The target is the bacterial hydrogenase nickel incorporation protein HypA.

Target sequence: MHDLHEADKILKVVLAKAEENNLKQVDQIEIKLGQIEEHGEIINPDNLAFNIRNLAKGTIAADAEINIVEIGGDIWELVSIEGI

Starting minibinder sequence: NNPPPPGSPEDREYDALVHRIAGLYDKVEDGEASLEEMRELLSLFDRAERVVGLAPFLKELREEVREAIREAEAAQ

Predicted structure:
């Protein structure tokens, strides 16, 4: 699970932002993902989404749609969250 | 129990533990971890649980490590 740490970091930011905005449920998460290397491999968007989804179980983001757009650079960005 | 405040000592320790867990877990998945490394990984999961707790998915991963350890011990 070479992207498990990144997935955990992203989810923590998502949940913190959801709390700041008083969301009761997160329905959509949009992420920009650059070329981040973990343990000798570039993080794959599909693997990242899979791990975020698994870590989100039991949270207000458990059923969120996760959209990842690839960008340049070695960074990631939380673009938006939406919910009720 | 309650998640620690961002940036707190507990939050920083948990983040460091998850980072180490991710690296060792990859090694176990690739079949490259020694028995000693698998036992270290299990101890990291247990420490993370004591500091903050473990999400259900992380508890599932810990159980997979326990099984890997049992298999490795049986092969000795």
């Amino acid at each position: 699970m070479h992207d498990l740490h990144e997935a955990d970091k992203i989810l923590k930011v998502v949940l913190a932002k959801a709390e700041e905005n008083n969301l009761k449920q997160v329905d959509q998460i949009e992420i920009k993902l650059g070329q981040i290397e973990e343990h000798g491999e570039i993080i794959n968007p599909d693997n990242l989404a899979f791990n975020i989804r698994n870590l989100a179980k039991g949270t207000i983001a458990a059923d969120a749609e996760i959209n990842i757009v690839e960008i340049g650079g070695d960074i990631w960005e939380l673009v938006s969250i939406e919910g009720i | 129990n309650n998640p620690p405040p961002p940036g707190s000592p507990e939050d920083r320790e948990y983040d460091a533990l998850v980072h180490r867990i991710a690296g060792l877990y990859d090694k176990v998945e690739d079949g490259e971890a020694s028995l000693e490394e698998m036992r270290e990984l299990l101890s990291l999961f247990d420490r993370a649980e004591r500091v903050v707790g473990l999400a259900p998915f992380l508890k599932e991963l810990r159980e997979e490590v326990r099984e890997a350890i049992r298999e490795a011990e049986a092969a000795q």

Nothing here comes from experiment: every structure and every effect on binding is a prediction.

Round 1 tests A55S in a binder loop, where Ala55 only grazes the target's Leu55. Following this mutation, the target is predicted to be bound worse than by the starting design, which stays the best design so far. The variant cannot be placed on the target with confidence. A hydroxyl may be unwelcome beside leucine, but so faint a contact explains little.

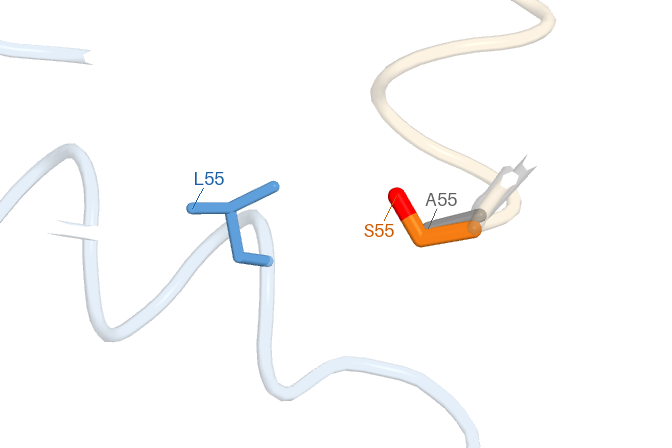
A55S beside target Leu55, with the old side chain in gray, the new one in orange and the target's residue in blue. In every panel, a dashed line is a polar contact in that particular model; the discussion ignores those that don't recur across predictions.

Round 2 makes D15Y in binder helix 1. Asp15 rests against and hydrogen-bonds to target His5, forms a salt bridge with target Lys12, and lies near the like-charged target Asp8. Set against the best design so far, the variant is a weaker predicted binder. No reliable pose emerges. Losing the salt bridge and adding bulk probably outweigh any relief from charge repulsion.

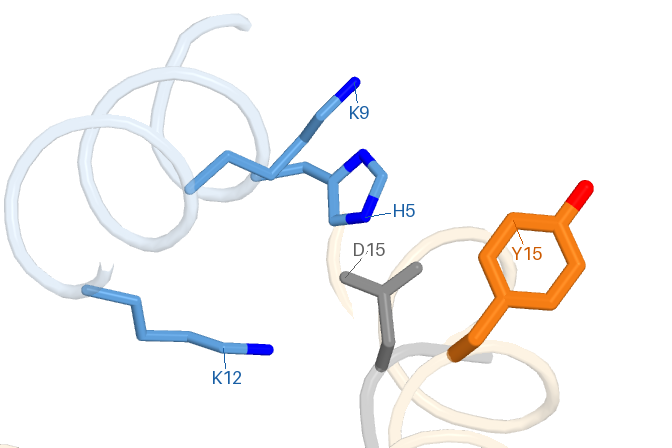
D15Y laid onto the earlier pose, with target His5, Lys9 and Lys12.

Round 3 tries F57I in binder helix 3, where Phe57 lies against the target's Met1, Asn54 and Leu55. The mutation makes predicted binding weaker and leaves the binder's placement uncertain. Isoleucine is still hydrophobic, but its shorter, branched side chain probably cannot cover the same surface as the flat ring.

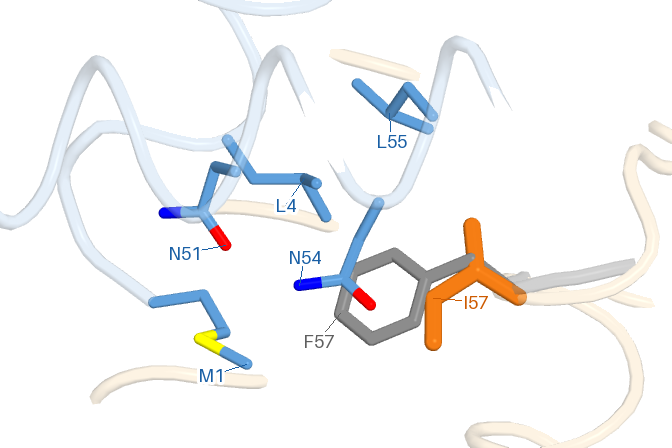
F57I laid onto the earlier pose, with target Met1, Leu4, Asn51, Asn54 and Leu55.

Round 4 brings E29D to helix 1, where Glu29 hydrogen-bonds to the backbone of target Met1. In this variant, computed recognition of the target is about equal to that of the best design so far, and the mutation is not kept. The shorter Asp29 makes no lasting contact, and binder Asp15 no longer sits close to target Asp8. The hydrogen bond appears to be worth little.

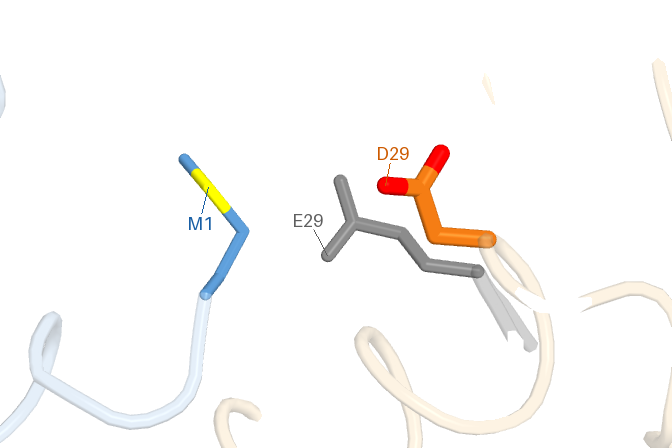
E29D beside target Met1.

Round 5 tests D11N in helix 1, where Asp11 forms a salt bridge with target Lys12. The mutation is predicted to weaken binding. The modelled complex is too uncertain to show what Asn11 touches. Since asparagine keeps roughly the shape of aspartate, the negative charge is probably what matters here.

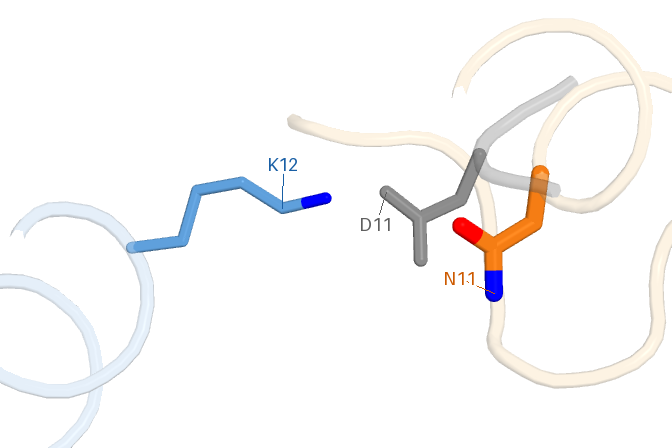
D11N laid onto the earlier pose, with target Lys12.

Round 6 makes L61E in helix 3, where Leu61 leans on target Met1. The binder with L61E is expected to bind less avidly than the best design so far. It finds no well-defined position on the target, plausibly because a carboxylate is costly to bury against methionine's nonpolar side chain.

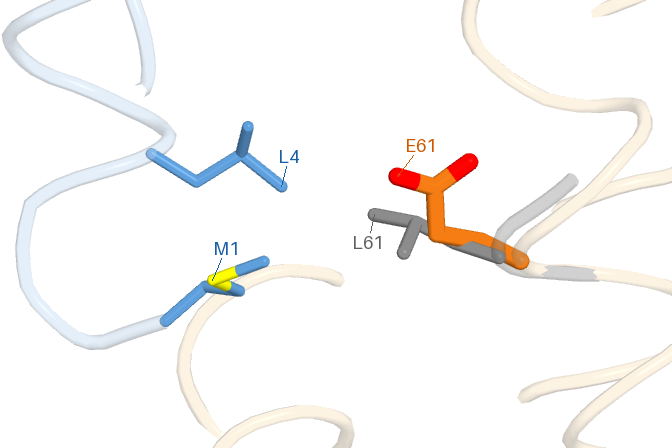
L61E laid onto the earlier pose, with target Met1 and Leu4.

Round 7 tries F57W, changing the ring that meets target Met1, Asn54 and Leu55. Following the mutation, the target is predicted to be bound worse than by the best design so far. There is no trustworthy pose to inspect. Being aromatic is apparently not enough, and the larger indole may not fit the space that phenylalanine fills.

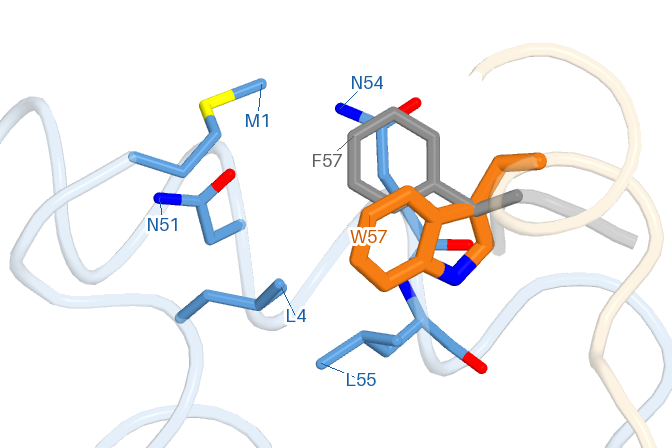
F57W laid onto the earlier pose, with target Met1, Leu4, Asn51, Asn54 and Leu55.

Round 8 introduces D26N in helix 1. Asp26 lies against target Met1 and His2 and hydrogen-bonds to the backbone of both. The variant is computed to be roughly equivalent to the best design so far and is not carried forward. Asn26 retains the hydrogen bonds and the packing against His2, though not against Met1. A neutral amide seems able to stand in for the carboxylate.

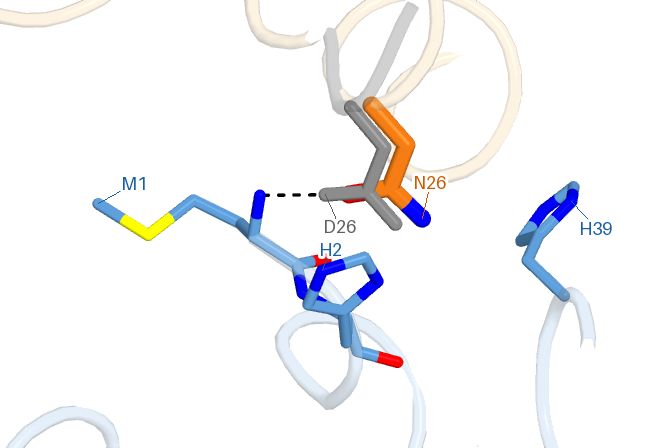
D26N with target Met1, His2 and His39.

Round 9 tests F57L, replacing the phenylalanine that touches target Met1, Asn54 and Leu55. It makes modelled binding weaker. The variant's contacts cannot be assigned reliably. Leucine branches farther from the backbone than isoleucine does, so their shared problem is more likely the missing ring than the branch point.

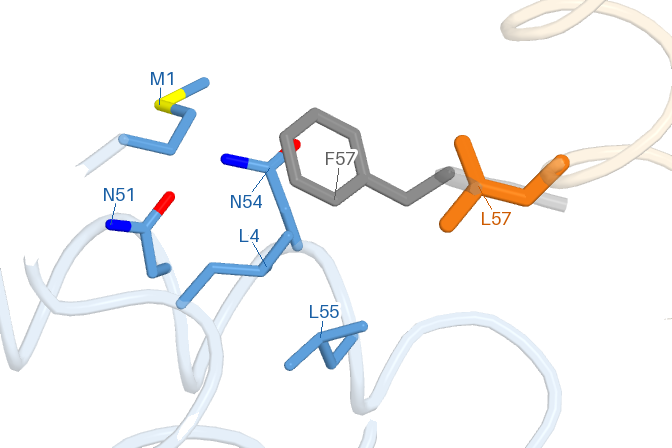
F57L laid onto the earlier pose, with target Met1, Leu4, Asn51, Asn54 and Leu55.

Round 10 makes E29N at the glutamate that hydrogen-bonds to the backbone of target Met1. Predicted recognition of the target about matches that of the best design so far, so Glu29 stays. Asn29 has no persistent partner, while binder Tyr14 comes to rest against target Lys12. As with E29D, the bond to Met1 looks dispensable.

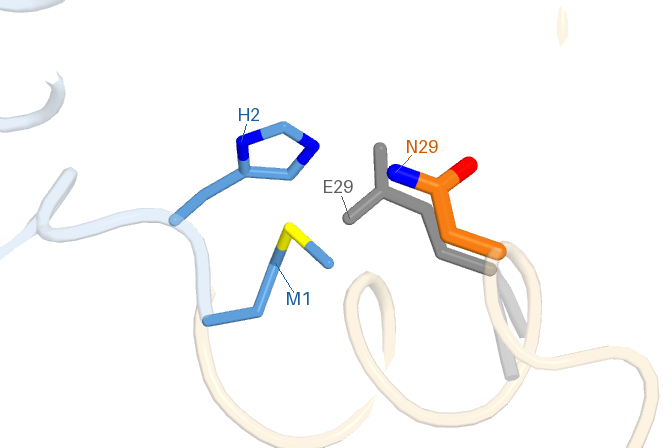
E29N with target Met1 and His2.

Round 11 tries F57V, again at the contact with target Met1, Asn54 and Leu55. The mutation weakens predicted binding, and no convincing arrangement of the complex results. Valine is probably too short to span these target residues.

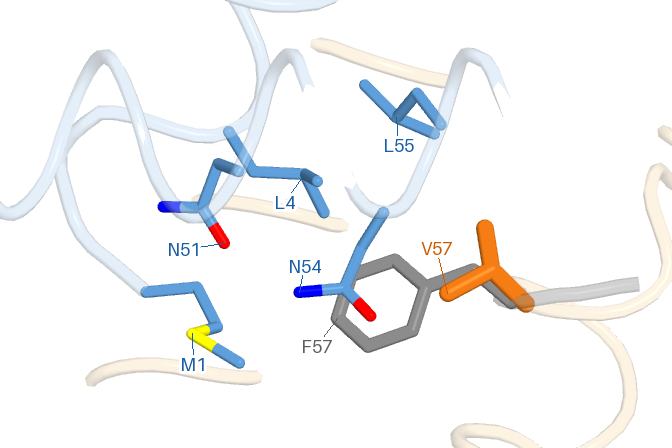
F57V laid onto the earlier pose, with target Met1, Leu4, Asn51, Asn54 and Leu55.

Round 12 introduces L58E in helix 3, where Leu58 nestles against target Leu4 and Leu55. This binder is expected to hold the target less avidly than the best design so far. Its docking is unresolved. As with L61E, the likely cost is a charge placed on a hydrophobic patch.

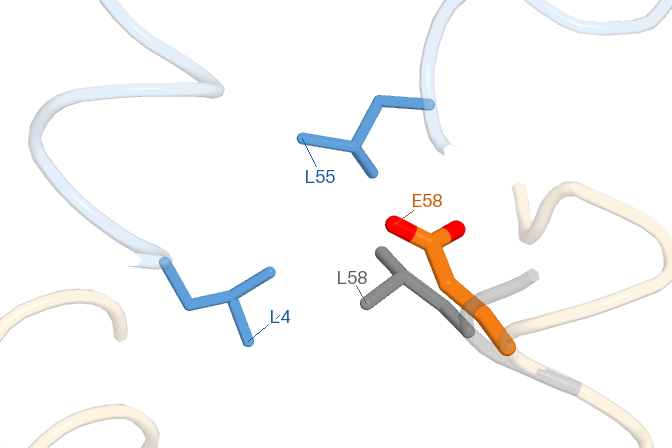
L58E laid onto the earlier pose, with target Leu4 and Leu55.

Round 13 tests A22N in helix 1, where the methyl group of Ala22 meets target Leu4. After this mutation, the target is predicted to be bound worse than by the best design so far. The binder cannot be positioned with any certainty. Asparagine is both larger and more polar, and either property could disturb a close nonpolar fit.

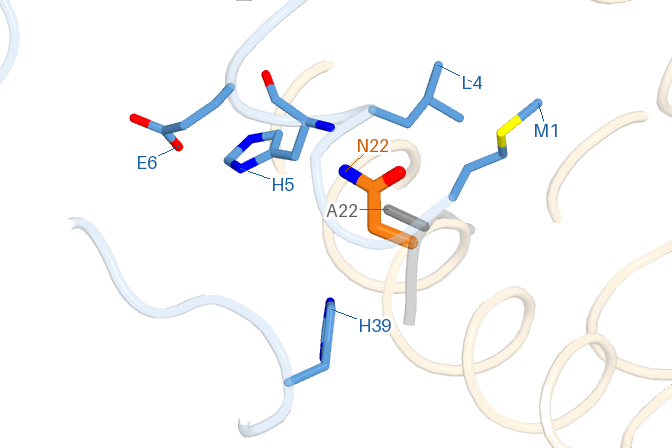
A22N laid onto the earlier pose, with target Met1, Leu4, His5, Glu6 and His39.

Round 14 makes H19W in helix 1, where His19 touches target His5. In this variant, predicted recognition of the target is greatly improved, and it becomes the best design so far. Trp19 still lies against His5 but also reaches Glu38 and His39 in a target loop, with a backbone hydrogen bond to His39. Binder Gly23 gains a backbone hydrogen bond to His39 too, and binder Asp15 is no longer close to target Asp8. That separation also occurs with E29D, without benefit, so the gain more likely comes from the broad indole extending the interface onto the loop.

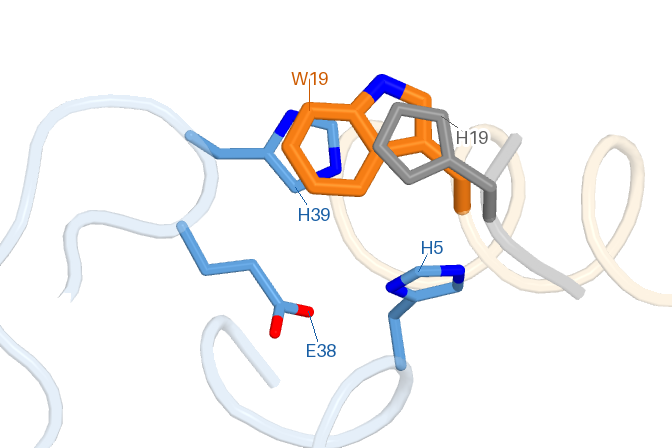
H19W with target His5, Glu38 and His39.

Round 15 tries D26N on the design carrying Trp19. Here too, Asp26 contacts target Met1 and His2 and hydrogen-bonds to their backbone. The mutation makes predicted binding essentially no different and is not kept. This time Asn26 loses the hydrogen bonds and only rests against His2, while binder Glu29 gains packing against Met1. Either those bonds contribute little or the new contact compensates.

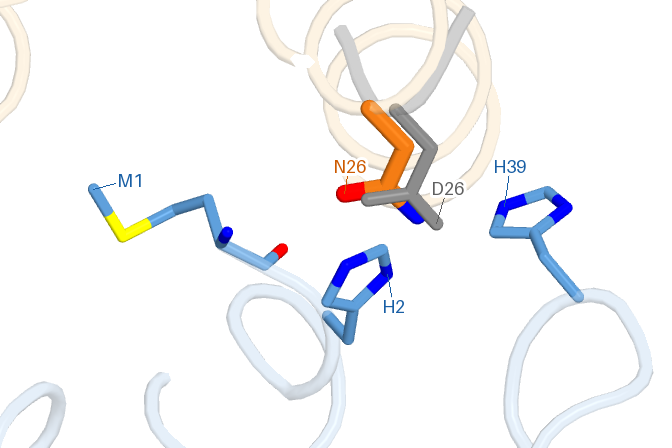
D26N with target Met1, His2 and His39.

Round 16 introduces P6I in the loop ahead of binder helix 1, where Pro6 has no regular contact with the target. The mutation strengthens predicted binding and joins H19W in the best design so far. Ile6 settles against target Lys12 and Val13, and the salt bridge between binder Asp15 and Lys12, seen in the starting design, appears again. Isoleucine probably helps by covering valine and the nonpolar stem of lysine, though removing proline may also free the loop to approach.

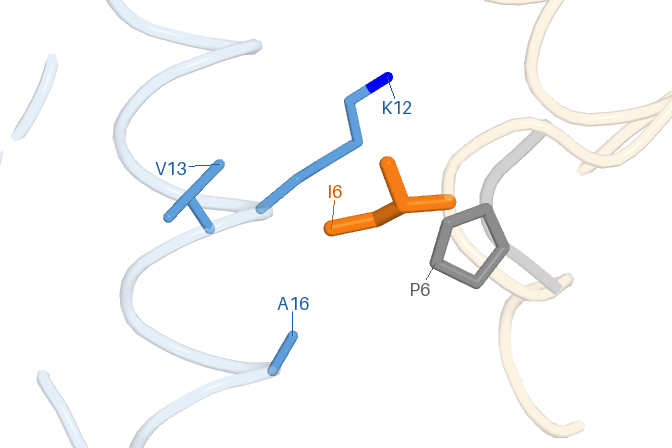
P6I with target Lys12, Val13 and Ala16.

Round 17 tests I6R, replacing the isoleucine that lies on target Lys12 and Val13. The binder with I6R is expected to bind far less avidly than the best design so far, so Ile6 stays. The binder shifts, and Arg6 merely brushes target Lys9 and Asp74. Binder Asp11 and Asp15 both lose their salt bridges to Lys12, and Asp11 takes over from Asp15 in hydrogen-bonding to target His5. Binder Pro3 now meets target Lys9 and Val13. A positive charge near these lysines is probably repelled, and the new contacts do not appear to make up for those lost.

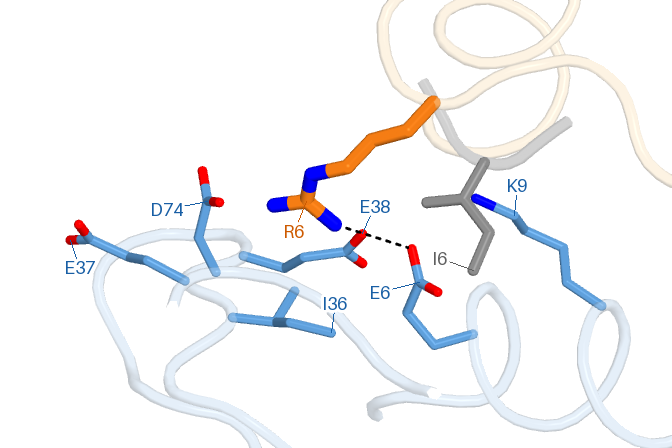
I6R with the old binder laid onto the new pose, showing target Glu6, Lys9, Ile36, Glu37, Glu38 and Asp74.

Round 18 makes F57N, where Phe57 still sits against target Met1, Asn54 and Leu55. Following the mutation, the target is predicted to be bound far worse than by the best design so far, and Phe57 is retained. No dependable pose is found. A small polar amide presumably gives up both the ring's reach and its hydrophobic character.

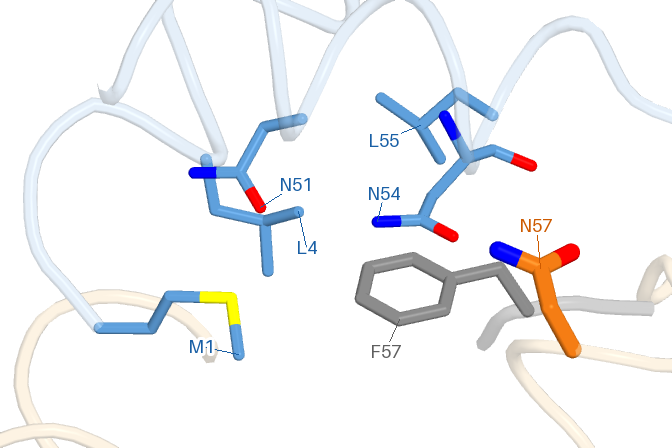
F57N laid onto the earlier pose, with target Met1, Leu4, Asn51, Asn54 and Leu55.

The best design overall carries H19W and P6I. Its interface is modelled with confidence, and it is predicted to bind far better than the starting design.

Final sequence: NNPPPIGSPEDREYDALVWRIAGLYDKVEDGEASLEEMRELLSLFDRAERVVGLAPFLKELREEVREAIREAEAAQ

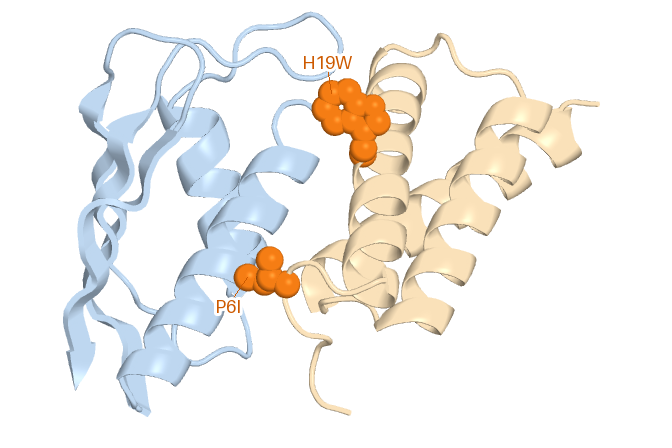
The final complex, with the target in pale blue, the binder in pale orange, and binder Ile6 and Trp19 as orange spheres.

Against HypA, the predictions favor a binder that covers target Met1, Leu4 and Leu55 with well-fitted nonpolar side chains: Ala22, Phe57, Leu58 and Leu61. Phenylalanine outperforms every replacement tried at 57, whether aliphatic, polar or a larger aromatic. The large gain comes from tryptophan at 19, spanning target His5, Glu38 and His39, and a further one from isoleucine at 6, against target Lys12 and Val13. Aspartates at binder positions 11 and 15 are favored as partners for Lys12, whereas positions 26 and 29 tolerate the similar polar residues tried. The predictions argue against glutamate at 58 or 61, asparagine at 22, serine at binder position 55, and especially arginine at 6 or asparagine at 57.